# Fitting a minibinder to a Selenomonas DUF7678 protein

How can a binder cover exposed leucines while satisfying the glutamates and polar amides around them? That is the problem posed by this site on a DUF7678 domain-containing protein from Selenomonas, approached here with a helical, 72-residue minibinder.

Target: MYTHGTIQIENETFTYDAKHFDEPSEYGIEGGRISKLGIRKGREVVLNYDRGWVIEPETEGAQLALLAICQKLN

Starting binder: MNLQKEFVKPVKKLLRKNNGKFSKSAKKLIEKFMDKVAERIAKADKKEAKKLLKSFKRMLRKFFELTGLKIQ

Predicted structure:
Amino acid sequence: MYTHGTIQIENETFTYDAKHFDEPSEYGIEGGRISKLGIRKGREVVLNYDRGWVIEPETEGAQLALLAICQKLN
Amino acid sequence: MNLQKEFVKPVKKLLRKNNGKFSKSAKKLIEKFMDKVAERIAKADKKEAKKLLKSFKRMLRKFFELTGLKIQ
């Protein structure tokens, strides 16, 4: 299943695209349901996971976006 | 600073007090971010260590607010 959405963190807007399943797997983020996740702020990719970390979140906003998305979908 | 007593244990206690309110993966990610911050603090001077702690506490407070929880 694919979910596209936005997350507002204070005055910052992040967009994301997630591929996720009904069941956790070893390929998911922290063994969860999300096997692929991209998070962007404008044109900047701030997080990319594709069955493993490609770009880890380094800013407070990107980390919060990841936590919120995981809380909802993972 | 004693990182276990003053940073790591308080964060873990906070997560236990709110057990069941967060997904297992969110809790695991918070602990991983905490561990990375602790490693940076161990290498940082006092001024940078204070900034790192403040930034992590701020991030955690905002996450609790997003989930409808309050951090005291």

Every structure and outcome here reflects a model's prediction rather than a laboratory measurement. Each candidate is compared with the parent sequence, the best design so far, and its replacements are dropped unless it improves on that parent. Residues belong to the binder unless marked as the target's.

## S to P at position 25, K to L at position 57

S25, in helix 2, hydrogen-bonds to target N74; K57, in helix 3, has no steady partner. Is affinity likely to rise or fall?

Result: Predicted affinity rises, and both replacements stay. P25 rests against target N74, and loop residue S23 gains a hydrogen bond to the target's C70 backbone. Proline may stiffen the helix's start, though its contribution is not isolated.

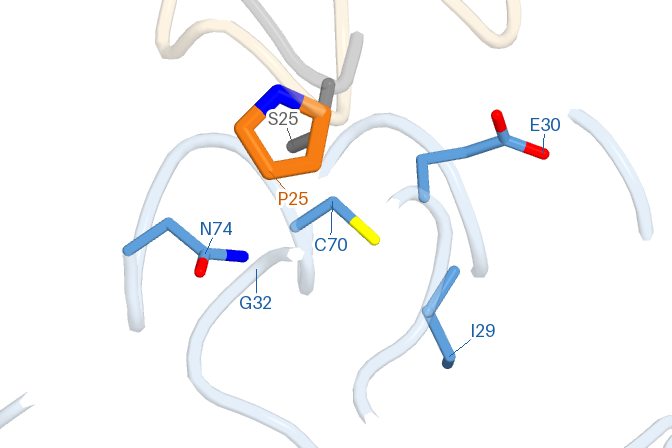
S to P at position 25, old side chain gray and new orange, with target E30, C70 and N74 in blue. Throughout, dashed lines are the polar contacts of just the one model drawn; the description keeps to bonds found in a majority of the models.

## G to H at position 20, E to K at position 48, K to A at position 70

These residues, in helix 1, helix 3 and a loop respectively, make no lasting target contact. Is binding diminished?

Result: No, predicted binding is greatly enhanced, and all three carry forward. The new residues also lack steady partners, so contacts do not explain the gain.

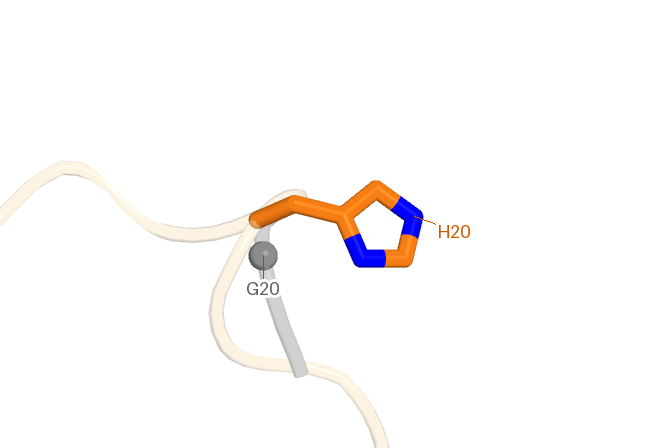
G to H at position 20, with no target residue near enough to draw.

## P to A at position 25, A to S at position 26, K to R at position 32

Along helix 2, P25 touches target N74, A26 meets target C70 and Q71, and K32 pairs with target E30. Does this candidate sacrifice strength?

Result: Yes, much predicted strength is sacrificed. A25 only grazes the target, S26 hydrogen-bonds to target Q71, and R32 switches to target E56. S23 loses its bond to target C70, suggesting a loosened loop.

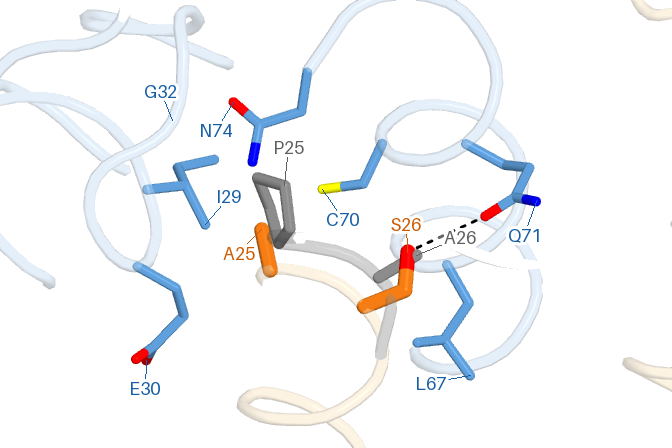
A to S at position 26 and P to A at position 25, near target Q71 and N74.

## F to I at position 22, F to L at position 33

Loop residue F22 brushes target Q71; F33, in helix 2, covers target Q63 and L67. Could the hold tighten?

Result: No, the modelled hold is far looser. Both new residues merely skim those partners. Leucine may lack the aromatic ring's reach.

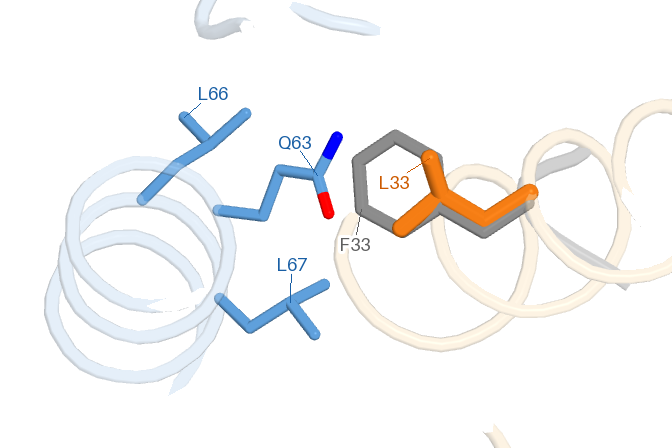
F to L at position 33, beside target Q63 and L67.

## K to L at position 21, K to N at position 28, F to G at position 63

K21's backbone, in helix 1, hydrogen-bonds to target Q71, and K28 touches target E30. F63, in helix 3, spans target L67, A68 and Q71. Are these replacements harmful or helpful?

Result: Very harmful, by prediction. L21 and N28 preserve their contacts, but G63 hardly reaches the target, making the missing ring the likeliest cause.

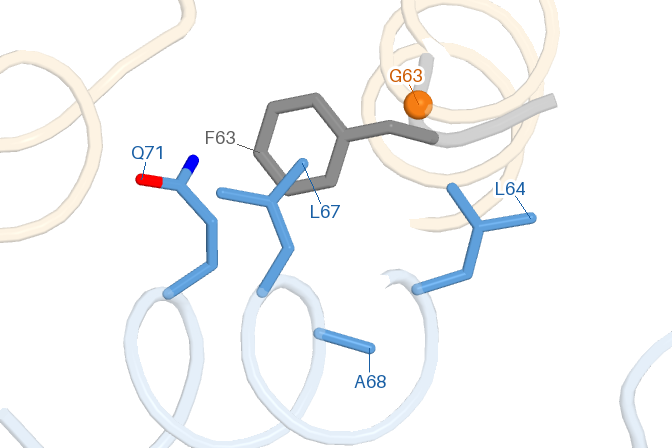
F to G at position 63, facing target L67, A68 and Q71.

## K to A at position 21, F to H at position 33, M to L at position 59

K21 bonds to target Q71, F33 covers target Q63 and L67, and M59, in helix 3, meets target E60 and L64. Is affinity likely to be gained or lost?

Result: A large loss is predicted, and the binder cannot be placed reliably. Polar histidine may suit the target's leucine poorly, though blame cannot be separated.

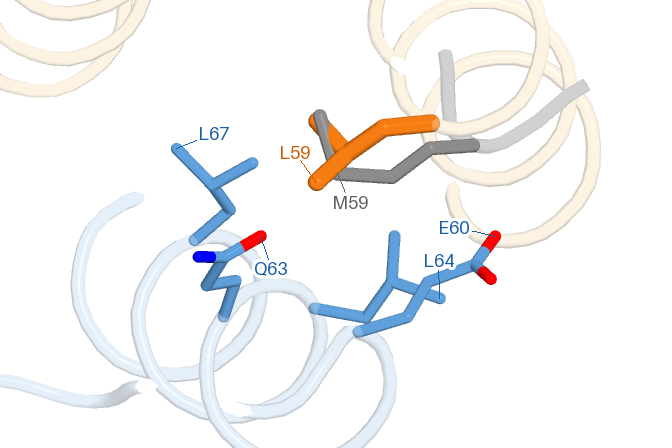
M to L at position 59, near target E60 and L64.

## K to R at position 21, S to G at position 23

Both backbones hydrogen-bond to target Q71, and S23 also bonds to target C70. Is binding diminished?

Result: Yes, predicted binding falls sharply. R21 scarcely meets target Q71, and G23 disengages. Flexible glycine probably unsettles the loop.

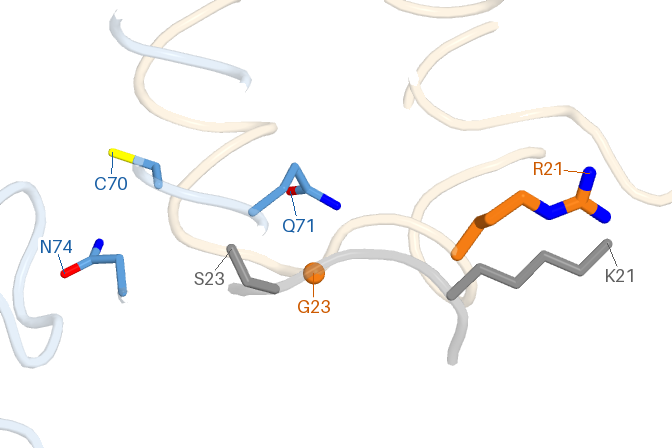
S to G at position 23 and K to R at position 21, near target C70 and Q71.

## K to N at position 21, L to I at position 66

K21 bonds to target Q71; binder L66, in helix 3, lies against target I9 and L64. Is strength sacrificed?

Result: Yes, predicted strength drops steeply. N21 retains the backbone bond, while I66 makes only glancing contact. Isoleucine branches nearer the backbone and may fit less well.

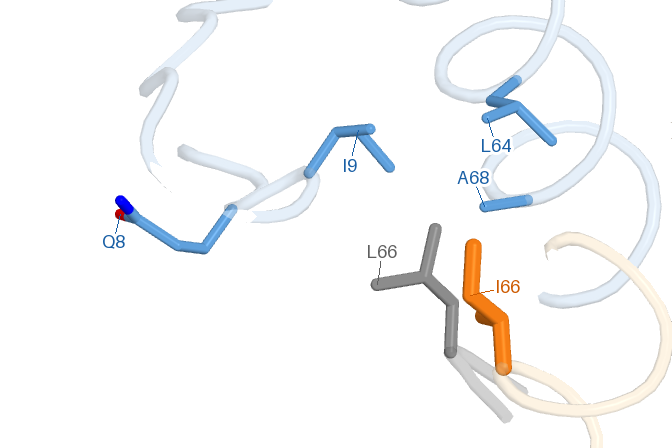
L to I at position 66, beside target I9 and L64.

## K to G at position 32, R to A at position 58, F to N at position 63

K32 and R58 form salt bridges with target E30 and E10 respectively; F63 covers target L67, A68 and Q71. Could this candidate hold tighter?

Result: No, a far looser hold is expected, with no dependable binding arrangement. Removing two charges and a hydrophobic ring plausibly strips away too much.

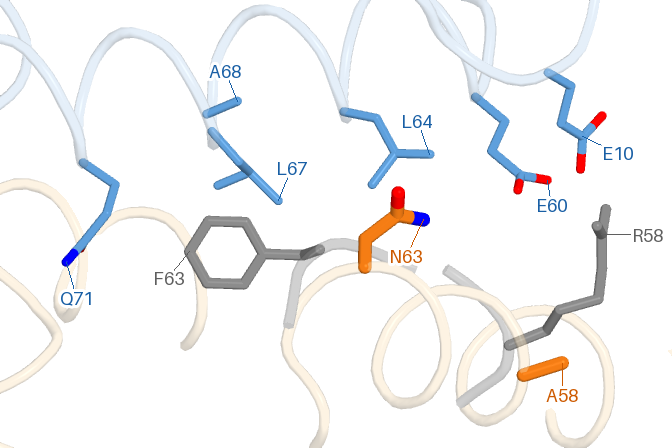
F to N at position 63 and R to A at position 58, overlaid on the parent's pose near target E10 and L67.

## A to L at position 26, T to V at position 67

A26 nestles against target C70 and Q71; T67, in helix 3, touches target A68 and Q71. Is this pair harmful or helpful?

Result: Very harmful to the modelled complex. L26 reaches target L67, V67 loses target A68, and S23 loses its hydrogen bonds to the target. Leucine's bulk may displace the loop.

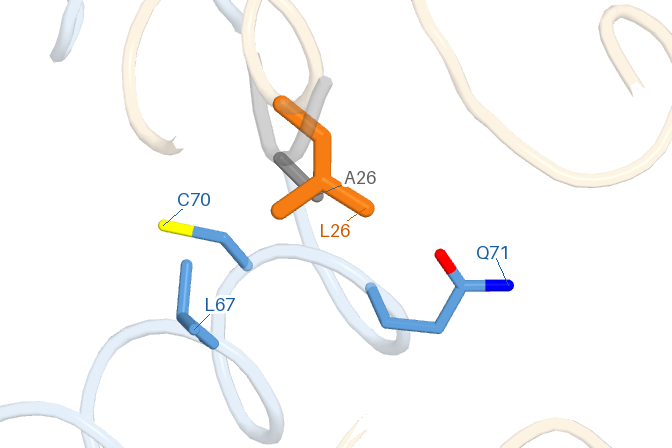
A to L at position 26, against target L67, C70 and Q71.

## T to L at position 67, L to N at position 69

T67 meets target A68 and Q71; loop residue L69 grazes target Q71. Should affinity rise or fall?

Result: Predicted affinity falls greatly. Binder L67 keeps only target Q71, N69 finds no steady partner, and A26 loses its packing. The disturbance appears to spread between helices.

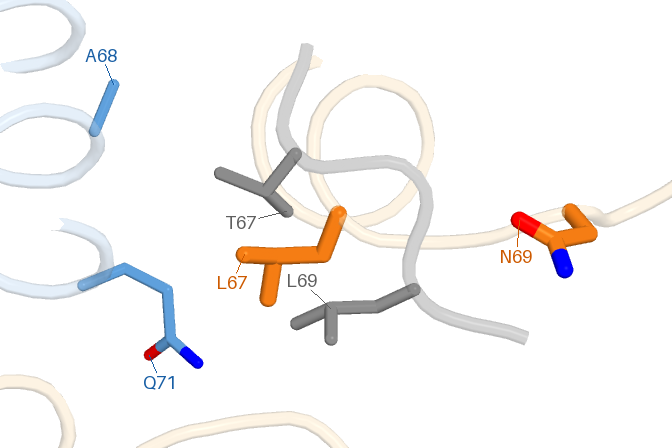
T to L at position 67 and L to N at position 69, near target A68 and Q71.

## S to T at position 23, K to R at position 36

S23 hydrogen-bonds to target C70 and Q71; K36, in helix 2, hardly reaches target E56. Is binding diminished?

Result: No, predicted binding is enhanced, and both replacements join the parent sequence. T23 keeps those bonds and adds packing against target Q71 and N74, probably through its extra methyl group. R36 forms a salt bridge with target E56. Either or both could explain the gain.

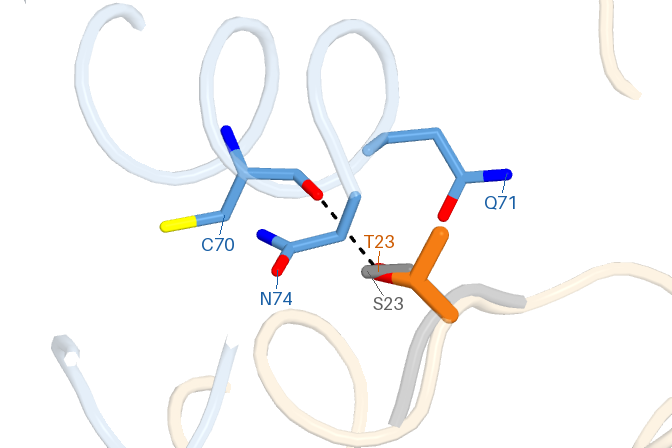
S to T at position 23, beside target C70, Q71 and N74.

## P to Q at position 25, F to L at position 33

P25 rests on target N74, and F33 on target Q63 and L67. Does replacing them sacrifice strength?

Result: Yes, predicted strength plunges, and the binder's placement becomes uncertain. Proline's rigidity and phenylalanine's broad face may both be missed.

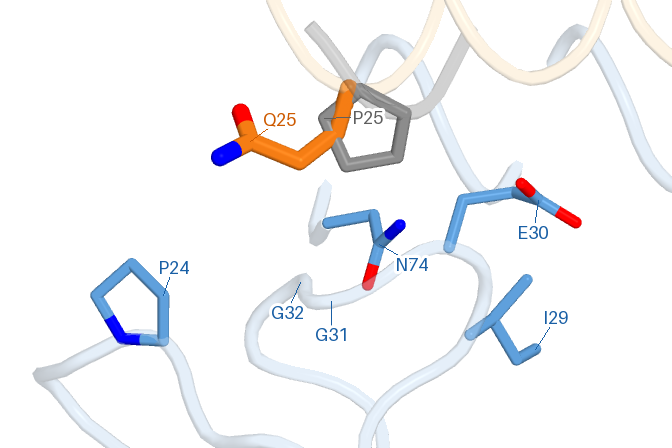
P to Q at position 25, near target E30 and N74.

## K to Y at position 62, T to Y at position 67

K62, in helix 3, bridges target E10 and E60 while touching target L64; T67 meets target A68 and Q71. Could tyrosines tighten the hold?

Result: No, the computed hold is much looser, although Y62 and Y67 hydrogen-bond to the backbones of target E10 and A68. These bonds apparently cannot repay the lost salt bridges and A26 packing.

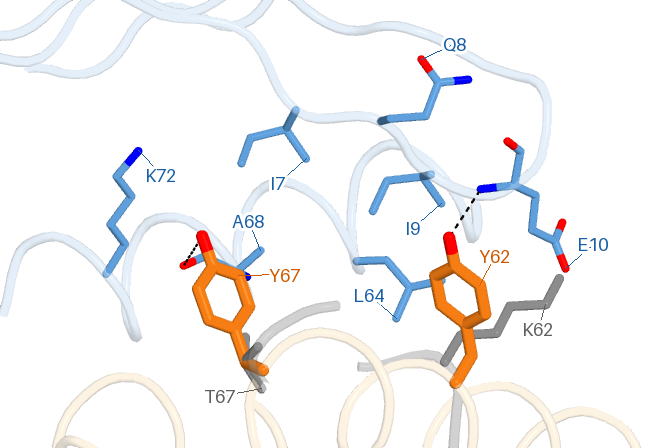
K to Y at position 62 and T to Y at position 67, near target E10, L64 and A68.

## K to R at position 28, M to L at position 59

K28 lies against target E30, and M59 against target E60. Are these replacements harmful or helpful?

Result: Harmful, the prediction says. R28 keeps its partner, but L59 moves to target L64, and F63 loses target A68 and Q71. Branched leucine may alter how helix 3 settles.

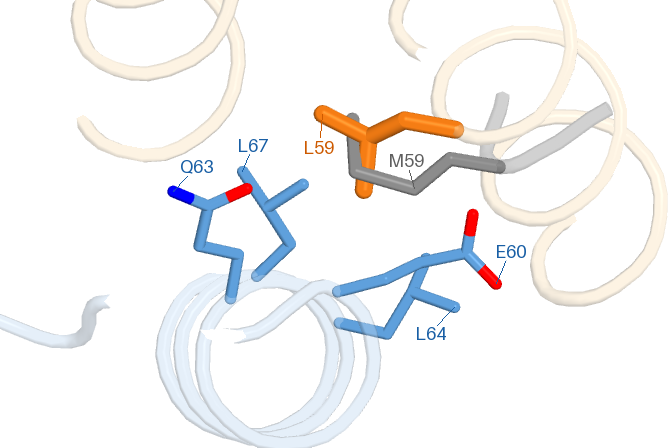
M to L at position 59, beside target E60, L64 and L67.

## A to V at position 26, K to R at position 28, K to E at position 62

A26 touches target C70 and Q71, K28 meets target E30, and K62 bridges target E10 and E60. Is a gain or loss of affinity likely?

Result: A large loss is predicted. The binder shifts, and T23 loses contacts, although R28 gains a salt bridge to target E30. E62 sits near target E10, suggesting charge repulsion.

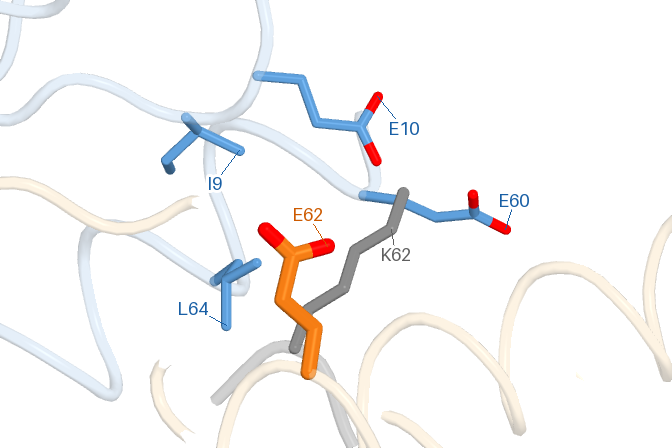
K to E at position 62, near target E10 and E60.

## A to T at position 26, K to Q at position 62

A26 fits against target C70 and Q71; K62 pairs with target E10 and E60. Is binding diminished?

Result: Yes, predicted binding is greatly diminished. Neutral Q62 bonds to the target's E10 backbone but cannot form salt bridges. T26 makes only faint contact, and T23 loses its hydrogen bonds to the target. Lost charge and added bulk may both matter.

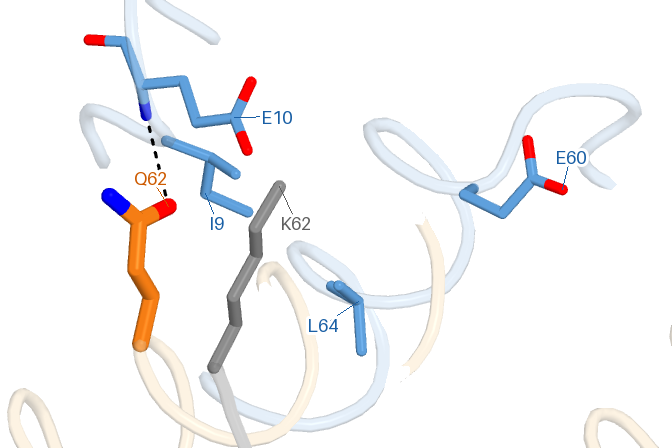
K to Q at position 62, beside target E10, E60 and L64.

## P to A at position 25, K to R at position 62

P25 touches target N74; K62 links target E10 and E60. Is strength sacrificed?

Result: Yes, much predicted strength is lost. R62 bridges only to target E10, A25 skims the surface, and T23 loses its bond to target C70. Keeping the charge seems insufficient, though losing proline could be responsible.

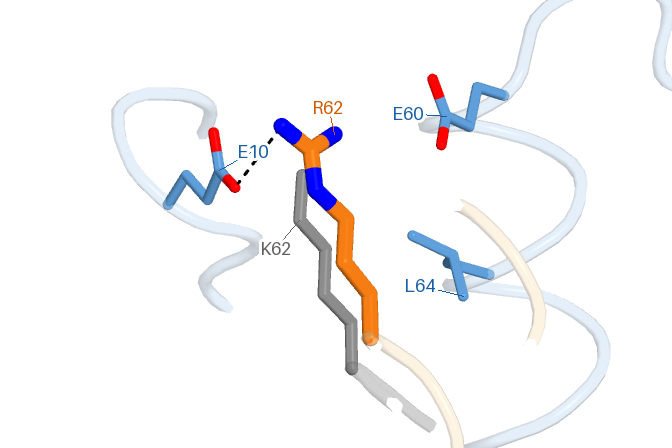
K to R at position 62, facing target E10, E60 and L64.

## What the predictions favor

Best design overall: MNLQKEFVKPVKKLLRKNNHKFTKPAKKLIEKFMDRVAERIAKADKKKAKKLLKSFLRMLRKFFELTGLAIQ

This design carries H20, T23, P25, R36, K48, L57 and A70. It is predicted to bind far better than the start, with a confidently modelled interface.

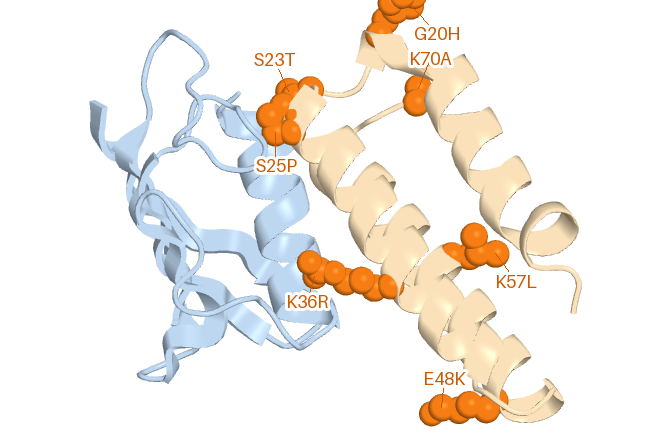
The final complex, with the target pale blue, the binder pale orange and changed side chains as orange spheres.

Because replacements come in groups, preferences at single positions are inferences, and the large gain from positions 20, 48 and 70 remains unexplained.

The predictions favor a hydrophobic center, with L29, I30, F33 and F63 around target L67, and binder L66 against target I9 and L64. Around it they favor positive charges: K32 for target E30, R36 for target E56, R58 for target E60, and K62 between target E10 and E60, with unbranched M59 nearby. Near target C70, Q71 and N74, they favor a backbone hydrogen bond from position 21, a small hydroxyl-bearing residue at 23, proline at 25, alanine at 26 and threonine at 67.

They disfavor shrinking the aromatic residues at 33 and 63, enlarging positions 26 and 67, making the loop at 23 more flexible, and removing or reversing the charge at 62.